The target is the polar-differentiation response regulator DivK from Planctomycetia.

Target sequence: MASPPSRSPDAPARNSRVLIVDDNKDLALSLARLLSILGYEVRTEFDGARGIEAAREFQPRAILLDIGLPRIDGYQVARTLRDEGLNMLIIAISGYGQEEDRRRSQQAGMDHHVTKPVDVKTIASLIGDPA

Starting minibinder sequence: SPGATRRERRRALHRVMRFLYRSRARNLREARRLIRQVARRLRPYRDAEALEEMLEEFEEQLEELFEDTGGNFNHDVFVLMLVFALAQFFAAND

All structures and changes in binding described here are computational predictions, with no measurements to confirm them.

## Variant 1: F84Y/A87S

F84Y/A87S is expected to be a much weaker binder than the starting design. F84, on the binder's fourth helix, lies against a hydrophobic patch formed by target L27, L31, L34 and V118. Tyrosine keeps L27 and L31 but trades L34 and V118 for S30 and I123, while S87 retains alanine's contacts with target D26 and L27. Both substitutions bring a hydroxyl to nonpolar surface, where it may be costly to bury.

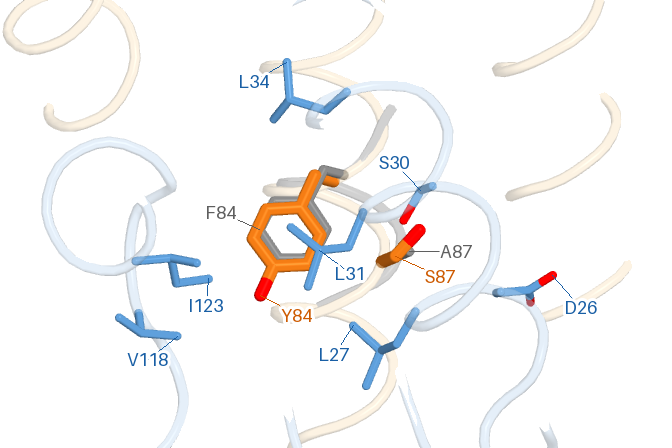
F84Y/A87S near target D26, L27, L31, L34 and V118, with old side chains in gray, new ones in orange and target residues in blue. These views use one predicted model apiece and draw its polar contacts as dashes; some don't hold up in repeat predictions, and the text doesn't count them.

## Variant 2: Q88I/A92Y

With Q88I/A92Y, we expect a far weaker binder. Further along helix 4, Q88 rests on target L27 and P117 and hydrogen-bonds to the backbone of V118, while A92 touches target Y96. Isoleucine cannot make that side-chain bond, and tyrosine needs much more room than alanine. The variant has no reliable docked position, so either explanation is an inference.

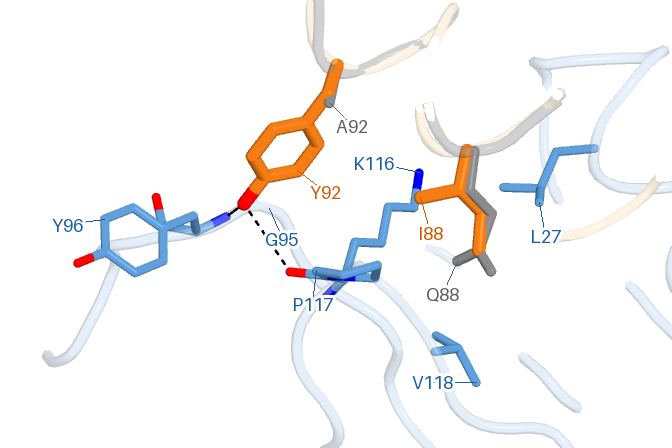
Q88I/A92Y with target L27, Y96, P117 and V118.

## Variant 3: F84V/A91Q

A much weaker binder is expected from F84V/A91Q. Valine at 84 touches target L27, S30 and L31 but no longer reaches L34 or V118. Binder A91 only grazed the target, whereas glutamine hydrogen-bonds to its N24 and K116, and binder M81 picks up target V120. These gains apparently cannot make up for an underfilled hydrophobic patch.

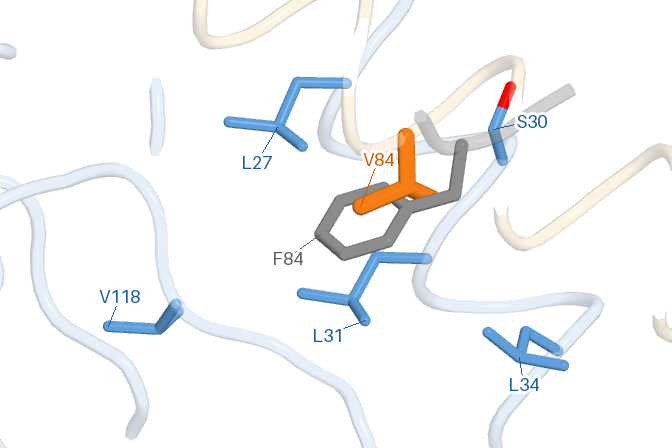
F84V against target L27, S30, L31, L34 and V118.

## Variant 4: H14Y/L80F

H14Y/L80F is expected to bind much more weakly. On binder helix 1, tyrosine reproduces histidine's packing and hydrogen bond with target D26. On helix 4, phenylalanine meets target R33, L34 and I37, just as leucine did. Since the partners are unchanged, the contacts do not explain the loss.

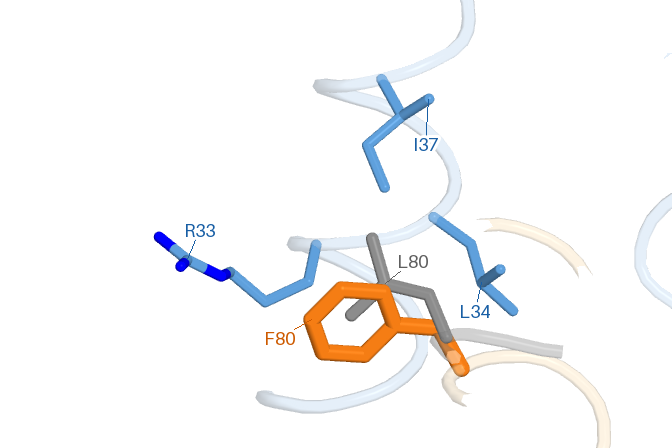
L80F beside target R33, L34 and I37.

## Variant 5: H14G/M81F/A87W

The combination H14G/M81F/A87W is expected to give a far weaker binder, and its placement on the target is uncertain. Glycine removes the side chain that bonded to target D26. Rigid rings replace the flexible M81, which lay on target L34, and the tiny A87, which sat against target D26 and L27. Crowding is plausible, but any of the substitutions could be responsible.

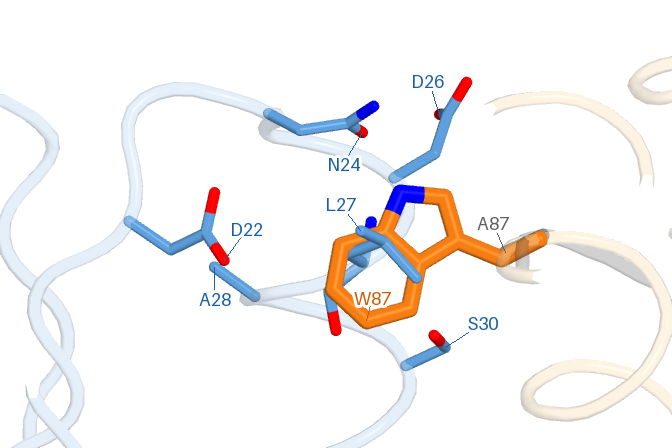
A87W near target N24, D26, L27 and S30, with the variant superimposed on the earlier design's pose.

## Variant 6: Y21S/E64R/D76F

For Y21S/E64R/D76F, the expectation is a much weaker binder. Shortening Y21 on helix 1 removes its hydrogen bond to target R33, and F76 on helix 4 fails to keep aspartate's contact with target I37. E64, on helix 3, only brushed target K121, and arginine brings a like charge that makes no lasting contact. Binder F84 also loses target V118, suggesting that the disturbance reaches the hydrophobic center.

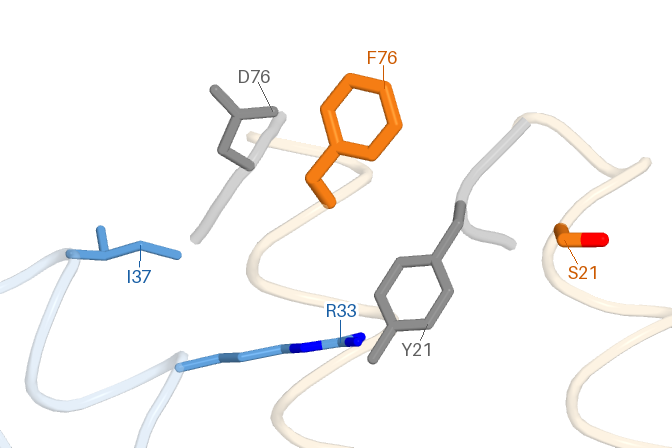
D76F and Y21S with target R33 and I37.

## Variant 7: E64I/V83L/A87G

E64I/V83L/A87G is expected to be a far weaker binder, and no dependable complex emerges. Binder E64 and V83 had only marginal contact with target K121 and S30, respectively. Glycine at 87 removes the methyl group that met target D26 and L27 and may also loosen helix 4, although its effect cannot be separated from the others.

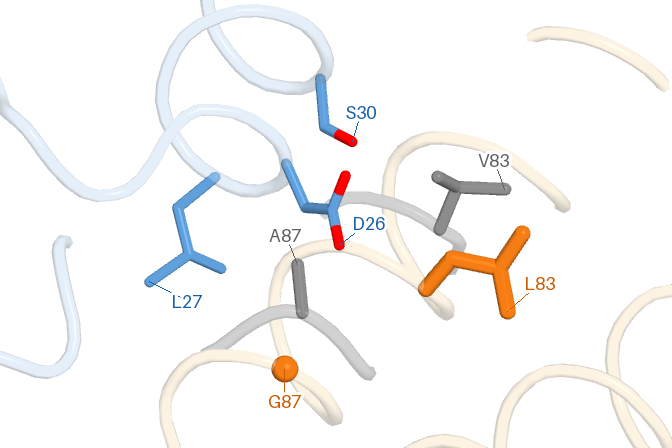
A87G and V83L near target D26, L27 and S30.

## Variant 8: L80S/A87K/A91F

We expect L80S/A87K/A91F to be a weaker binder. Serine at 80 keeps only target L34, and F91 merely skims target N24. K87 forms a salt bridge with target D26 but gives up L27, and binder H14 loses its own bond to D26, so lysine may simply displace an existing partner. Binder Q88 and A92 also lose their packing on target L27 and Y96, respectively. New contacts with target L38, V118 and K121 apparently do not compensate.

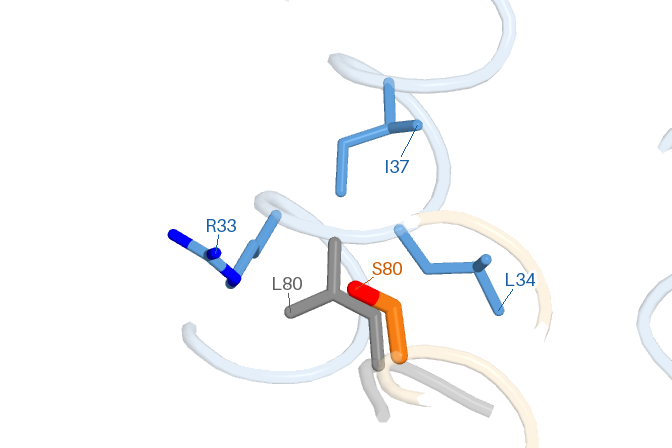
L80S with target R33, L34 and I37.

## Variant 9: L65Y/D68E/A87V

L65Y/D68E/A87V is expected to be a stronger binder and becomes the working design. On helix 3, Y65 lightly touches target L38, where leucine had no steady contact, and E68 preserves the salt bridge to target K121 with a longer reach. V87 still meets target D26 and L27, and its extra nonpolar bulk may fit more snugly against the leucine. The substitutions arrive together, so they share the credit.

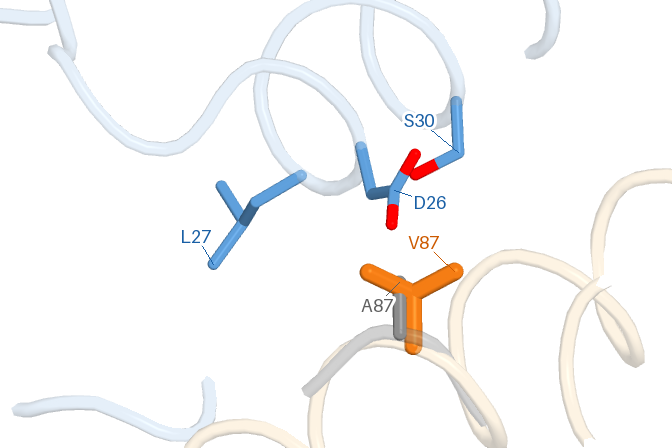
A87V against target D26, L27 and S30.

## Variant 10: R10K/H14N/Y21I

Relative to the new working design, R10K/H14N/Y21I is expected to be a much weaker binder. All three positions are on helix 1. K10 forms a salt bridge with target D26, which arginine scarcely touched, but N14 loses hold of D26 and I21 loses target R33. The new charge pair seems a poor exchange for the packing and hydrogen bonds of both rings.

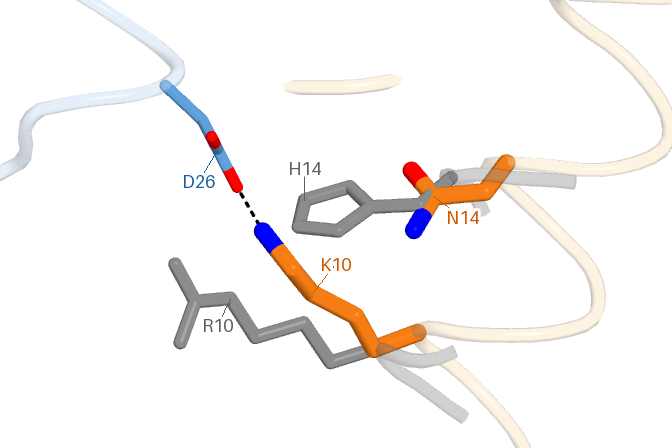
R10K and H14N beside target D26.

## Variant 11: Y65F/V83T/Q88L

Y65F/V83T/Q88L gives what is expected to be a far weaker binder, with no well-defined binding mode. Binder Y65 and V83 only lightly touched target L38 and S30, respectively. The likelier culprit is leucine at 88, which, like isoleucine earlier, lacks the amide needed to bond to the backbone of target V118.

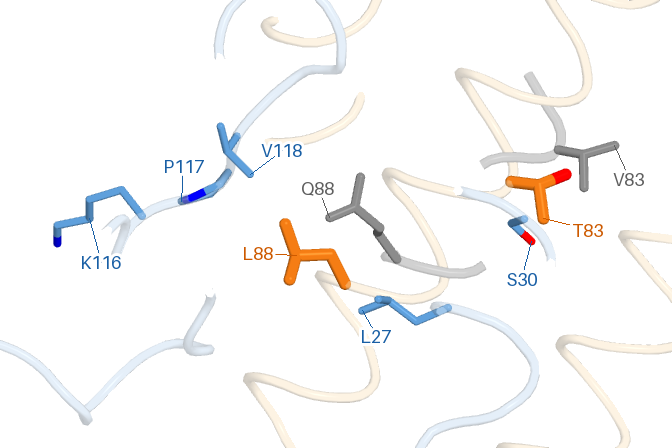
Q88L and V83T near target L27, S30, P117 and V118.

## Variant 12: E68F/L80I

Much weaker binding is expected for E68F/L80I. Phenylalanine at 68 abolishes the salt bridge to target K121 and finds no other partner. I80 keeps leucine's contacts with target R33, L34 and I37, though binder M81 loses target L34 and binder F84 gains target V120. The missing charge pair is the simplest explanation, but the branched isoleucine may contribute.

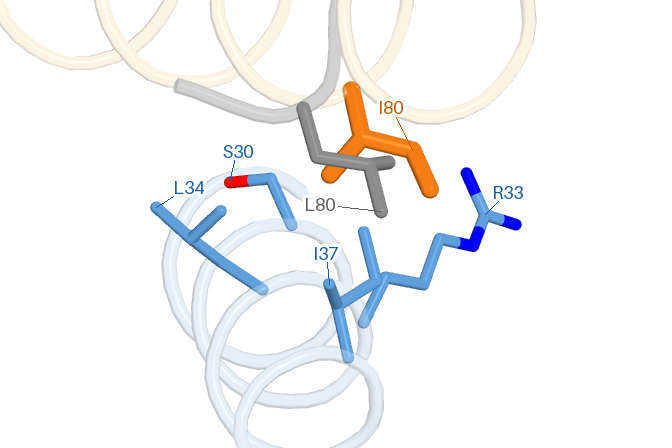
L80I against target S30, R33, L34 and I37.

## Variant 13: M81Y/Q88I

M81Y/Q88I is expected to be a much weaker binder, and the model cannot place it with confidence. A ring replaces the methionine lying on target L34, and position 88 loses its means of bonding to the backbone of target V118. Both kinds of change have accompanied uncertain docking before, so neither can be singled out.

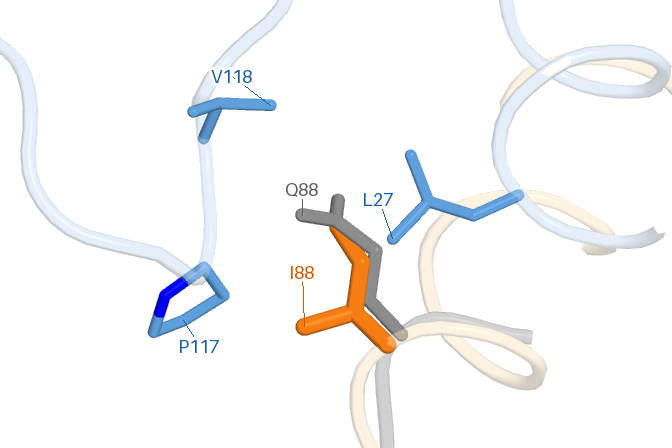
Q88I near target L27, P117 and V118, with the variant overlaid on the earlier design's pose.

## Variant 14: E64L/F84M

E64L/F84M is expected to bind about as well as the working design, which stays in place. Methionine at 84 keeps target L27, S30, L31 and V118, probably because it is long and nonpolar enough to stand in for the ring. Target L34 loses binder residues 81 and 84 but gains binder V77. Other packing shifts too, with binder L80 leaving target I37 and binder M17 and Y65 reaching target D26 and V120, respectively. L64 drops the salt bridge that E64 makes with target K121 in the working design, at no evident net cost.

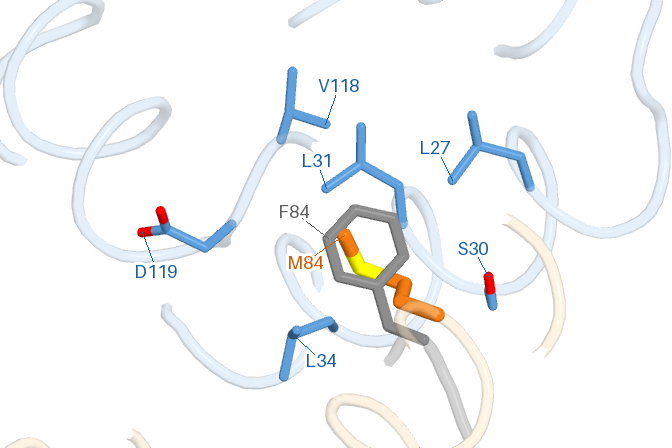
F84M among target L27, S30, L31, L34 and V118.

## Variant 15: H14K/Y21Q/Q88L

A far weaker binder is expected with H14K/Y21Q/Q88L, which has no convincing docked arrangement. The substitutions replace the binder's hydrogen-bonding partners for target D26, R33 and the V118 backbone all at once. Lysine and glutamine could in principle bond to the first two, but nothing shows that they do, and leucine cannot serve the third.

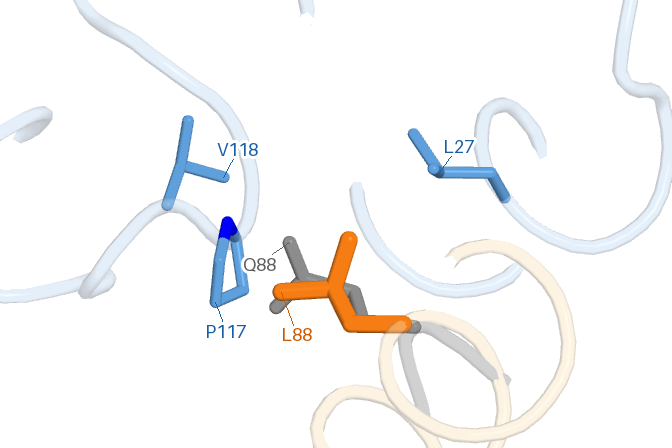
Q88L beside target L27, P117 and V118, with the variant placed on the earlier design's pose.

## Variant 16: E64G/D76E/V83T

E64G/D76E/V83T is expected to be a weaker binder. Glycine removes the salt bridge from position 64 to target K121 and may destabilize helix 3, a cost leucine would have avoided. E76 keeps the charge but loses target I37, while T83 still only grazes target S30. Binder F84 trades target V118 for D119, probably a poorer partner for its ring.

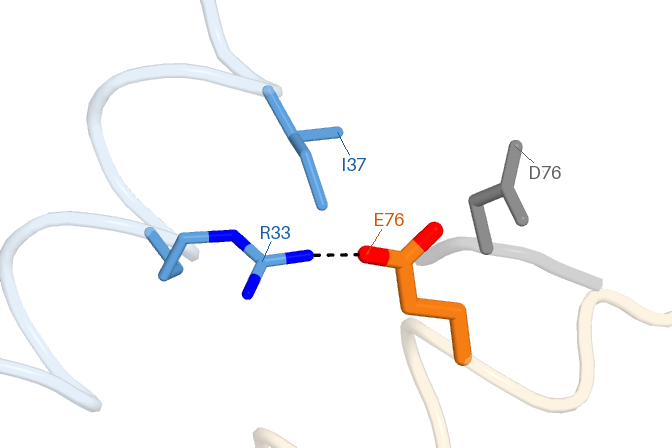
D76E near target R33 and I37.

## Variant 17: L80G/D94N

L80G/D94N is expected to be a stronger binder and becomes the working design. Glycine gives up leucine's packing on target R33, L34 and I37, leaving only a faint touch on L34. The binder's last residue, 94, has no steady target contact before or after losing its side-chain charge. Binder Y65 now lies against target K121. Removing bulk at 80 might let the helices settle differently, but serine there was part of a variant predicted to be weaker, and the contacts do not fully explain the gain.

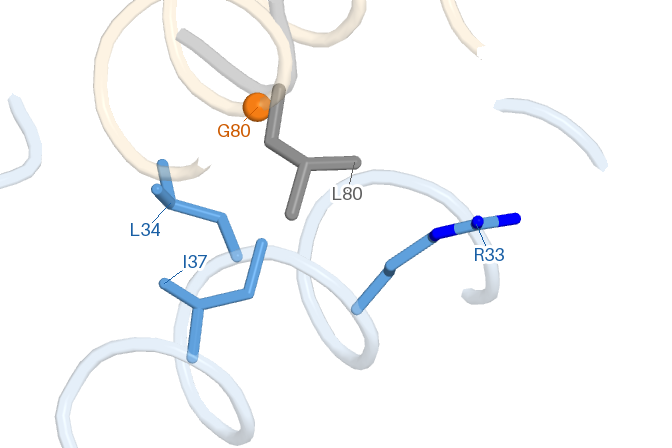
L80G with target R33, L34 and I37.

## What the target wants

The best design carries L65Y/D68E/L80G/A87V/D94N. It is expected to be a much stronger binder than the start, and its interface is modelled with confidence.

Final sequence: SPGATRRERRRALHRVMRFLYRSRARNLREARRLIRQVARRLRPYRDAEALEEMLEEFEEQLEEYFEETGGNFNHDVFVGMLVFALVQFFAANN

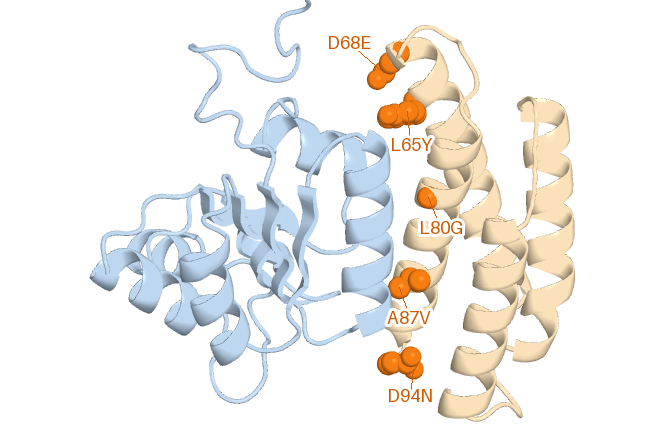
The final complex, with the target in pale blue, the binder in pale orange and side chains that differ from the start as orange spheres.

The predictions favor an interface built on binder helix 4, with a large nonpolar residue at 84 covering target L27, L31, L34 and V118. Phenylalanine suits this patch and methionine appears tolerable, while tyrosine and valine occur only in variants expected to be much weaker. Around it, the models favor methionine at 81 on target L34, aspartate at 76 by I37, a compact valine at 87 against D26 and L27, and alanines at 91 and 92 by Y96. Position 80 need not be filled. Glutamine at 88 is worth keeping for its bond to the target's V118 backbone, since every variant with leucine or isoleucine there lacks a reliable pose.

On the flanks, the predictions favor binder R10 and H14 facing target D26, Y21 against R33, and E68 and Y65 meeting K121. They argue against removing the acid at 68, replacing H14 or Y21, or putting rings at 81 or 87. Because every variant combines substitutions, these preferences are inferences from the overall pattern.